# Substitutions in a nanobody directed at an avian ubiquitin-like domain

The surface covered by the binder was a patch of β-strands and adjoining loops on a ubiquitin-like domain-containing protein from Neognathae. It presented a mixture of aliphatic, aromatic, polar and basic side chains. The binder was a 118-residue nanobody (VHH), numbered sequentially along its chain rather than by an antibody scheme.

Target sequence: MQFNVFIKTLFGKTFVIPVSLDTSVRELKAKLNAQDPSLLPEMGRLIYGSKQLEDDQTLRYYRVKPESSLYHLRRCK

Starting nanobody sequence: QVQLVQSGGGLVQAGGSLRLSCAASVRISSISLMGWYRQAPGKQRELVADIFSDGTTNYADSGKGRFTISRDNAKNTVYLQMNRLKPEDTAVYYCHAITDSGPDLNAWGQGTQVTVSS

A model of the two together, with the target as the first chain:
């Protein structure tokens, strides 16, 4: 079923994104990019708890809870 | 809330080295991600390097090969070793930590000035 997660940037901006446990991290990054085109999926990292989320995994794999927060960080290149 | 206290920094000639230190108010083994950002006048704060609790490191291209992030759990401190400094490295450097609990998921140090003269 759908629920919201909060994607926070380091400088105070917060995005509210509807997802499900079957949403992939890749899809989550695409949803974020749809709300802010400057947040290119290939240039970002998502952090949940102590883990950097991998594109091919689902939110179920990371046991992401409804209404929880994730950090969006710029990928180091 | 995690408190981060920075030390190090200062004025150095191009080609020189500095080591920045960041001591945490909680054990750093329990902090998910710690790192260093920098901000030059008129620019946005940018990532320099970070290190996960498992020791995995990431470096921005601007300092790759010259900068090393490390951690010392016994001293509860994360370091940024900066070698072969360039005037372009002049900025305020900020320590950063991400915790996975509480209302404040992100903590910043007070900042330290690094100035590299030609």
């Amino acid at each position: 079923m759908q629920f919201n997660v909060f994607i926070k940037t380091l400088f105070g901006k917060t995005f509210v994104i509807p997802v499900s446990l079957d949403t992939s991290v890749r899809e989550l990054k695409a949803k974020l990019n749809a709300q802010d085109p400057s947040l290119l999926p290939e240039m970002g990292r998502l952090i949940y708890g102590s883990k950097q989320l991998e594109d091919d995994q689902t939110l179920r794999y990371y046991r992401v809870k409804p209404e929880s927060s994730l950090y969006h960080l710029r990928r180091c290149k | 809330q995690v408190q981060l206290v920075q030390s190090g920094g200062g004025l150095v000639q191009a080609g020189g080295s500095l080591r920045l230190s960041c001591a945490a108010s909680v054990r750093i083994s329990s902090i998910s991600l710690m790192g260093w950002y920098r901000q030059a006048p008129g620019k946005q704060r940018e990532l320099v390097a970070d290190i996960f609790s498992d020791g995995t490191t990431n470096y921005a291209d601007s300092g790759k090969g010259r900068f090393t992030i490390s951690r010392d759990n016994a001293k509860n401190t994360v370091y940024l070793q900066m070698n072969r400094l360039k005037p372009e490295d002049t900025a305020v450097y900020y320590c950063h930590a991400i915790t996975d609990s509480g209302p404040d998921l992100n903590a910043w140090g007070q900042g330290t000035q690094v100035t590299v003269s030609s």

All structures and binding outcomes described here were computed, and none was measured. Each variant was built from and compared with the parent sequence, meaning the best design up to that point. The starting nanobody could not be placed on the target with confidence.

## His96Asn/Ile98Leu

With His96Asn/Ile98Leu in CDR3, recognition of the target was predicted to improve. A defined binding mode emerged, in which the binder's Asn96 lay against target Leu10 and its Leu98 nestled among target Leu10, Tyr71 and Leu73. Leucine plausibly suited this hydrophobic cluster, although the two substitutions were not tested separately. The variant became the parent sequence.

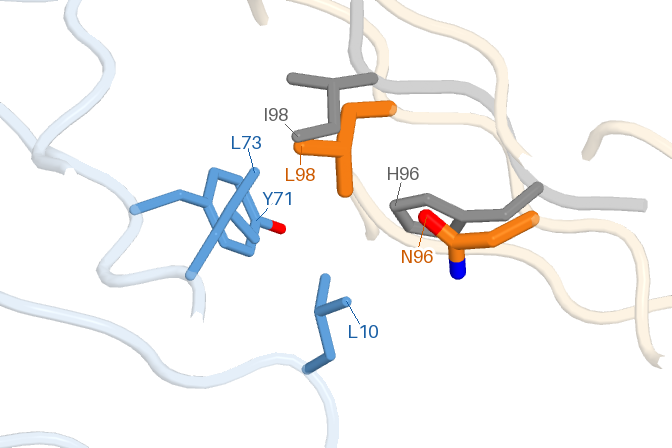
His96Asn/Ile98Leu is shown with target Leu10, Tyr71 and Leu73, with old side chains in gray, new ones in orange and target residues in blue. The close-ups each come from a single predicted structure, whose polar contacts are dashed; the discussion ignores those that don't recur across predictions.

## Asp50Val/Phe52Thr

The computed outcome for Asp50Val/Phe52Thr in CDR2 was a loss relative to the parent sequence. The binder's Asp50 had formed a salt bridge with target Arg45, and its Phe52 had rested against target Ile47, Ser50 and Gln52. With both the charge and the aromatic ring gone, the binder could no longer be placed reliably. Either change could have been responsible, and the pair was discarded.

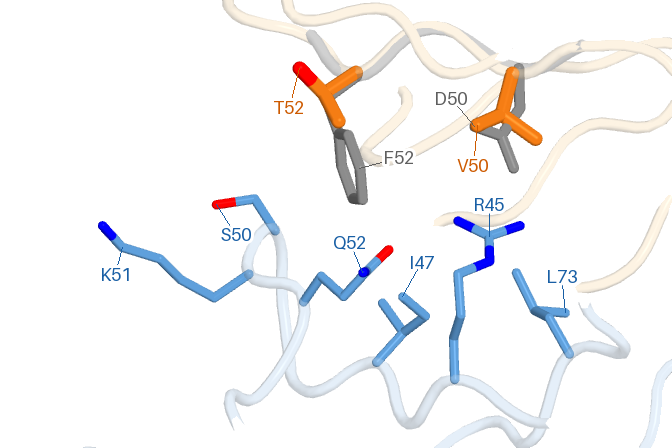
Asp50Val/Phe52Thr is laid onto the parent's pose, near target Arg45, Ile47, Ser50 and Gln52.

## Asp104Glu

In the Asp104Glu variant, the binder's modelled hold on the target was essentially unchanged. Neither acid made a persistent target contact from this CDR3 position, so the extra methylene apparently had nothing to offer. Asp104 was retained.

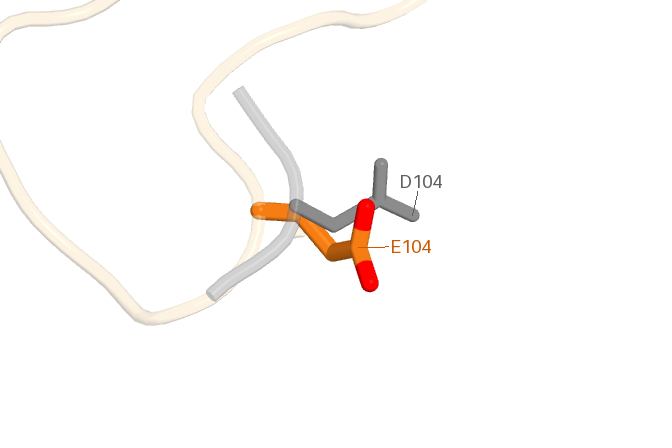
Asp104Glu is shown with no target residue close enough to be drawn.

## Asp50Leu

For Asp50Leu, predicted binding deteriorated sharply relative to the parent sequence. Leucine resembles aspartate in shape but is uncharged, so it could not maintain the salt bridge to target Arg45, and no dependable pose remained. Since the binder's Phe52 was intact, replacing the acid was evidently damaging by itself. The substitution was dropped.

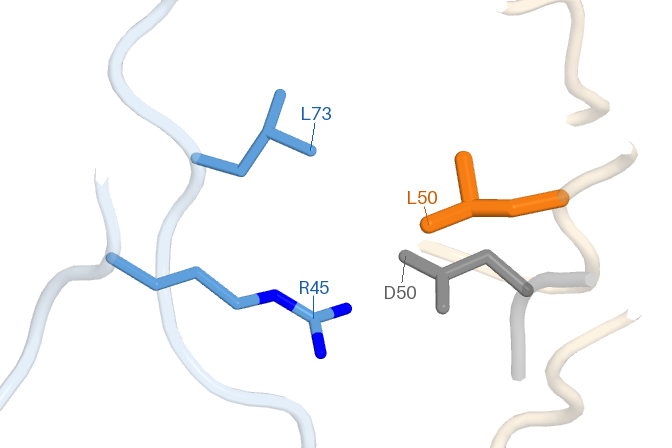
Asp50Leu is shown with target Arg45 and Leu73.

## Asp50Trp

The Asp50Trp variant was predicted to bind less tightly than the parent sequence. Tryptophan can stack against arginine, but here the salt bridge to target Arg45 was lost and the binding mode became uncertain. The contacts did not explain why the penalty was milder than with leucine. Asp50 stayed in place.

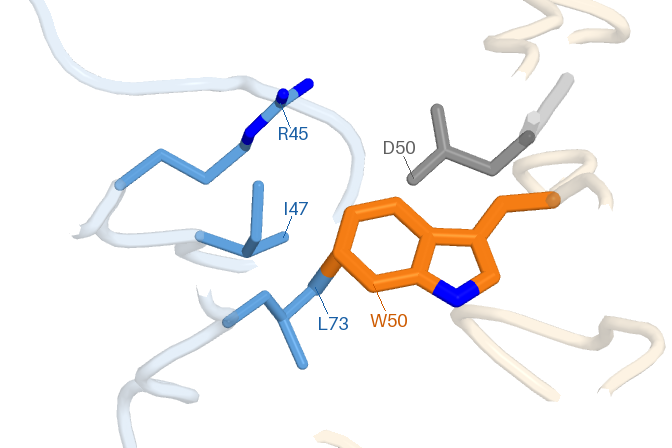
Asp50Trp is shown with target Arg45, Ile47 and Leu73.

## Asp100Ser

When Asp100Ser was introduced into CDR3, predicted recognition improved. The aspartate had simply leaned against target Gly49, whereas the serine hydrogen-bonded to that residue's backbone and contacted target Tyr71. A small, neutral polar group may have fitted more easily beside the target loop.

Elsewhere in CDR3, Asp104 gained a salt bridge with target Lys8 while Leu105 lost its packing against target Tyr71, suggesting that the binder's loop had shifted. Ser100 was carried forward.

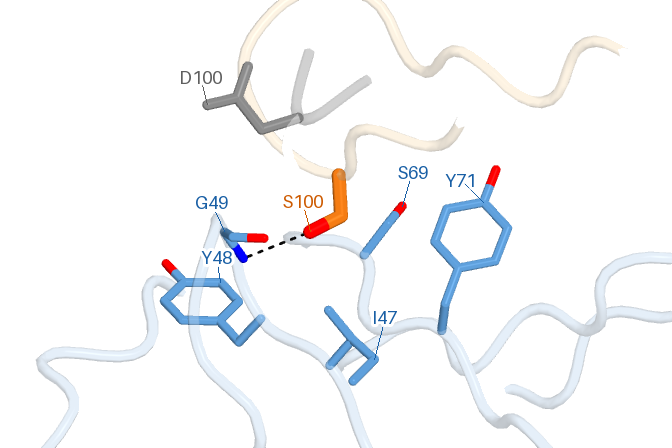
Asp100Ser is shown with target Tyr48, Gly49 and Tyr71.

## Asp104Glu in the Ser100 background

The predicted outcome for Asp104Glu, with the new parent sequence as the point of comparison, was a gain. The binder's Asp104 now paired with target Lys8 and hydrogen-bonded to target Ser69. Glutamate kept the salt bridge, hydrogen-bonded to target Tyr71 instead, and added packing against both Lys8 and Tyr71. The longer side chain, neutral in its effect earlier, seemed to help only once this position was engaged with the target. It was adopted.

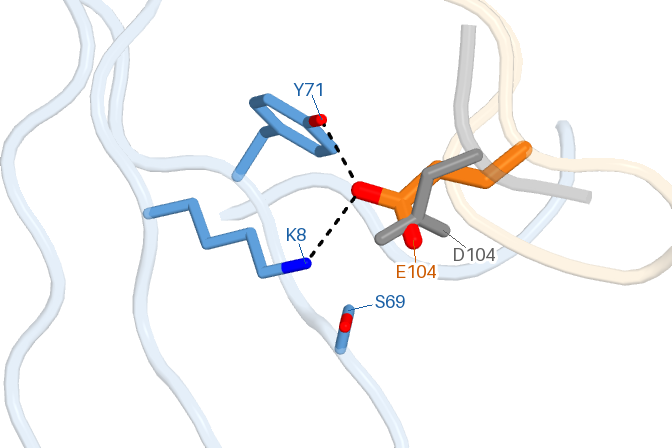
Asp104Glu is shown with target Lys8, Ser69 and Tyr71.

## Ser101Asn

In the Ser101Asn variant, the computed hold on the target stayed about the same. The CDR3 serine had only grazed target Tyr48 and Gly49, and asparagine extended this faint contact to target Ser69 without forming a hydrogen bond. The position appeared peripheral, and Ser101 was kept.

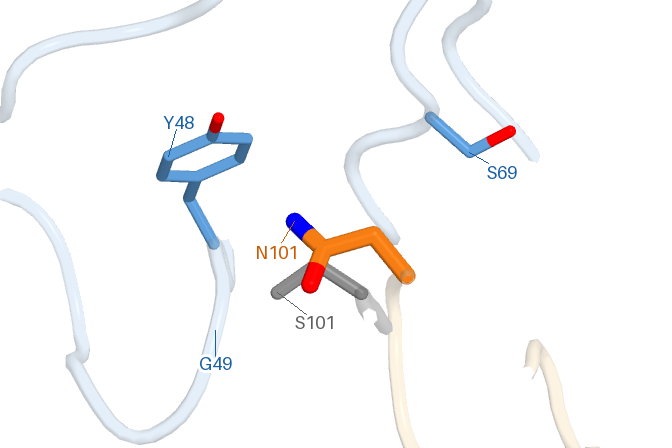
Ser101Asn is shown with target Tyr48, Gly49 and Ser69.

## Asn96His/Asn106Ser

Relative to the parent sequence, modelled binding deteriorated greatly with Asn96His/Asn106Ser. Both CDR3 asparagines had lain against target Leu10, and Asn106 had also hydrogen-bonded to its backbone and contacted target Tyr71. The variant had no reliable pose. Histidine may have crowded the site, or serine may have been too short to reach the backbone, but the effects could not be separated. Both asparagines were retained.

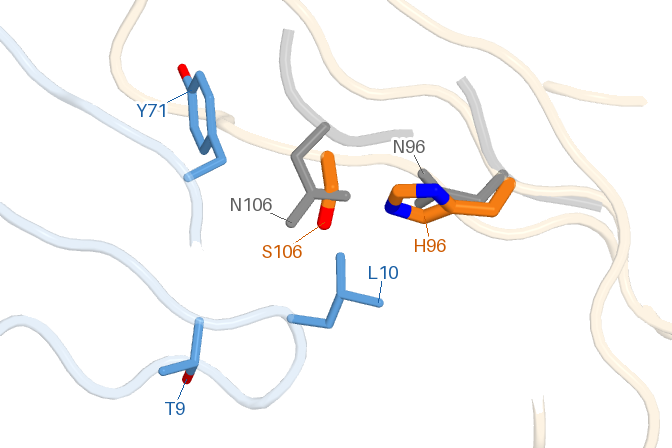
Asn96His/Asn106Ser is shown with target Thr9, Leu10 and Tyr71.

## Thr99Tyr

The Thr99Tyr variant was expected to bind less tightly than the parent sequence. Neither residue made a lasting target contact from this CDR3 position, but the binder's Glu104 lost its packing against target Tyr71. The bulky ring may therefore have acted indirectly, by disturbing the loop. It was not kept.

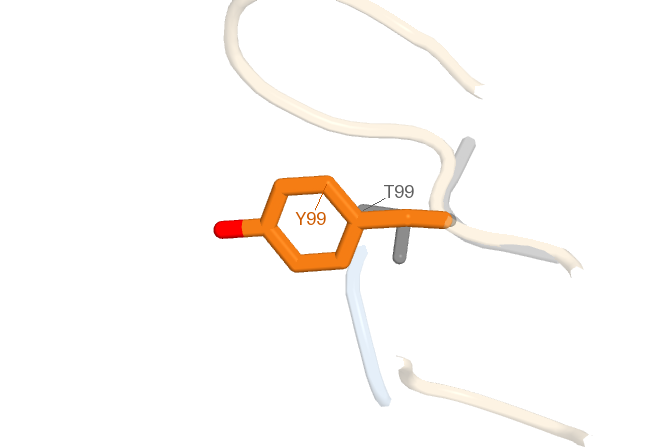
Thr99Tyr is shown with no target residue near enough to be drawn.

## Asp50Glu

With Asp50Glu in CDR2, recognition of the target was computed to improve. Both acids formed the salt bridge with target Arg45, so no new contact accounted for the gain. Glutamate's greater reach and flexibility may have allowed a better geometry for the same charge pair. Glu50 entered the parent sequence.

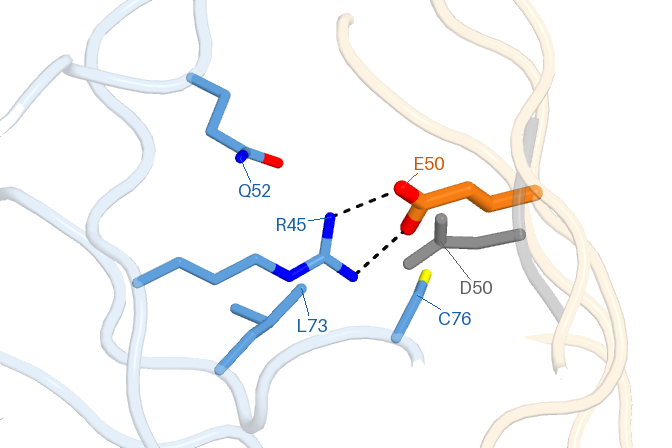
Asp50Glu is shown with target Arg45, Gln52, Leu73 and Cys76.

## Thr99Tyr in the Glu50 background

The modelled outcome for Thr99Tyr against the updated parent sequence was again a loss. The binder's Thr99 now brushed target Tyr71, whereas tyrosine found no stable partner. So faint a contact hardly explained the result, though a compact, β-branched residue may have supported the loop better. Thr99 remained.

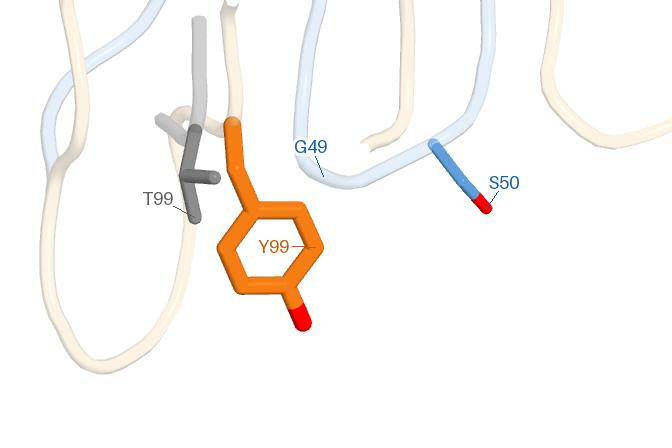
Thr99Tyr is shown with target Gly49 and Ser50.

## Glu50Asp/Thr99Asp

In the Glu50Asp/Thr99Asp variant, the binder's predicted hold was weaker. Asp50 still paired with target Arg45, and Asp99 skimmed target Tyr71 as threonine had. However, the binder's framework residue Trp108 lost its hydrogen bond to the backbone of target Leu10. Undoing the favorable Glu50 substitution probably contributed, leaving the effect of Asp99 unresolved. Neither change was adopted.

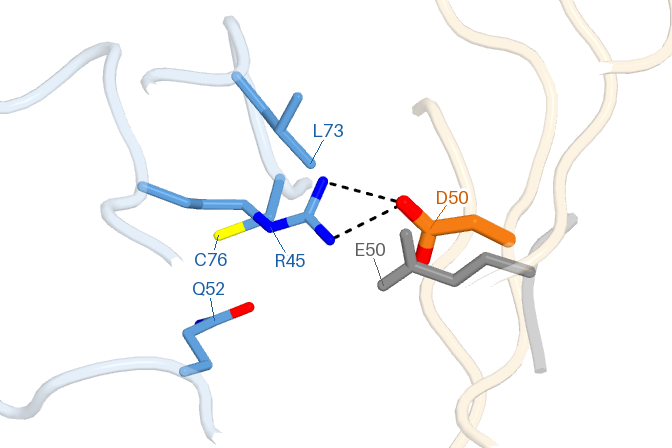
The Glu50Asp substitution is shown with target Arg45, Gln52, Leu73 and Cys76.

## Leu98Pro

For Leu98Pro, computed binding deteriorated relative to the parent sequence. The binder's Leu98 had bridged target Leu10, Tyr71 and Leu73. The variant took up a different pose, with proline against target Leu10 and Phe11. Although nonpolar, proline is short and constrains the backbone, which probably prevented it from filling the same site. Leu98 was retained.

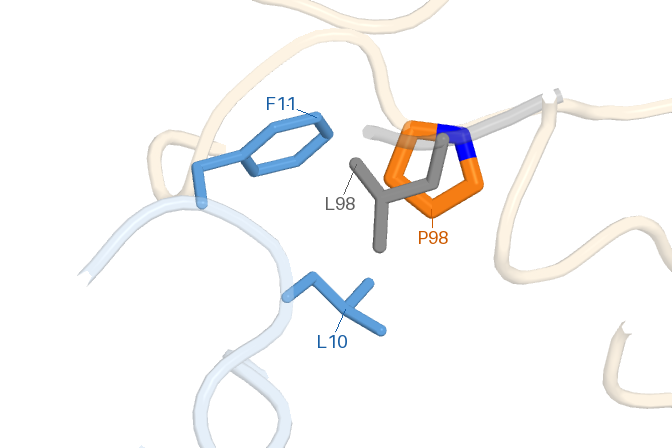
Leu98Pro is shown with target Leu10 and Phe11, with the parent binder laid onto the new pose.

## Ser53Lys/Leu105Ile

The Ser53Lys/Leu105Ile variant was predicted to bind more tightly than the parent sequence. In CDR2, Lys53 settled against target Ser50, which the serine had scarcely reached, and in CDR1 the binder's Ser32 gained a hydrogen bond to the same residue. In CDR3, Ile105 made only glancing contact with target Tyr71, as leucine had. The new contacts clustered around target Ser50, but neither substitution could be credited alone. Both were carried forward.

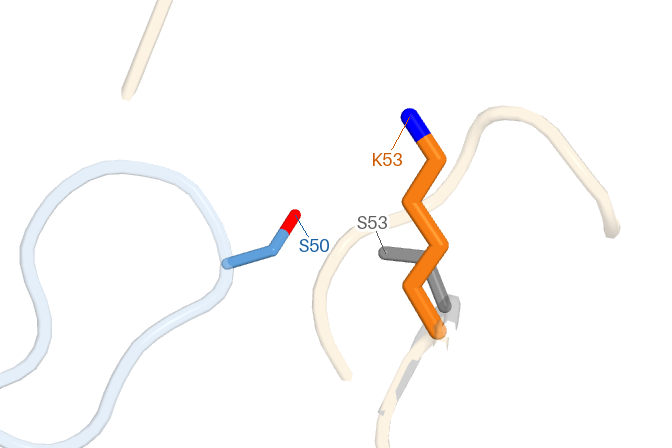
The Ser53Lys substitution is shown with target Ser50.

## Leu98Glu

When Leu98Glu was made, predicted recognition deteriorated markedly. The binder's leucine had been seated against target Leu10 and Tyr71, and with glutamate no trustworthy pose was found. Burying a carboxylate among largely nonpolar side chains is costly, which probably accounted for the loss. The substitution was discarded.

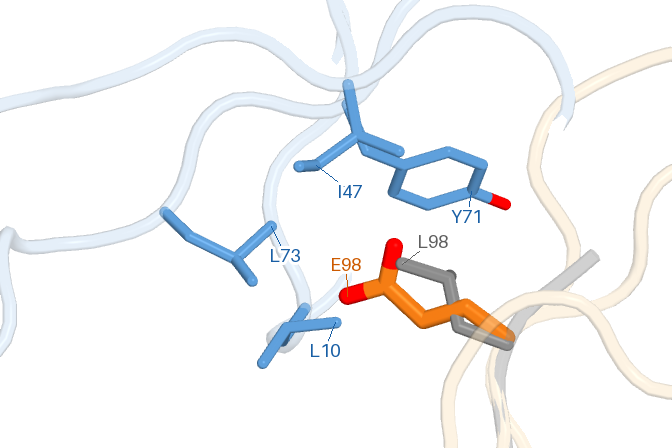
Leu98Glu is laid onto the parent's pose, near target Leu10, Ile47, Tyr71 and Leu73.

## The best design and the preferences of the target

The best design carried Asp50Glu/Ser53Lys/His96Asn/Ile98Leu/Asp100Ser/Asp104Glu/Leu105Ile. It was predicted to bind far better than the starting nanobody, although its modelled interface was only moderately confident.

Final nanobody sequence: QVQLVQSGGGLVQAGGSLRLSCAASVRISSISLMGWYRQAPGKQRELVAEIFKDGTTNYADSGKGRFTISRDNAKNTVYLQMNRLKPEDTAVYYCNALTSSGPEINAWGQGTQVTVSS

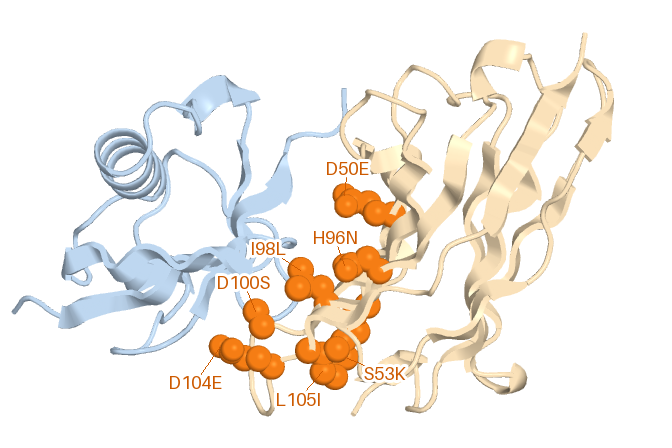
The final complex is shown with the target in pale blue, the binder in pale orange and the side chains that differ from the start as orange spheres.

The predictions favored a hydrophobic center around target Leu10 and Tyr71, occupied by leucine at binder position 98. The binder's Asn106 and Trp108 also covered target Leu10 and hydrogen-bonded to its backbone, and asparagines at binder positions 96 and 106 were favored as a pair. Among framework residues, whose roles were not tested, Tyr37 met target Leu10, Arg45 met target Phe11, Leu47 met target Cys76, and Asp61 met target Lys77.

Around this center, the models favored acids facing the target's basic residues, with glutamate preferred to aspartate. Binder position 50 paired with target Arg45, and position 104 paired with target Lys8 once Ser100 was present. In the final model, Glu104 hydrogen-bonded to target Ser69. The target loop containing Gly49 and Ser50 was served by small hydrogen-bonding side chains, the binder's Ser100 and Ser32, with Lys53 alongside. The binder's Leu33 and Phe52 covered the neighboring target Ile47.

The predictions argued against hydrophobic replacements for the acid at binder position 50, glutamate or proline at 98, tyrosine at 99, and replacing both asparagines at 96 and 106 with histidine and serine.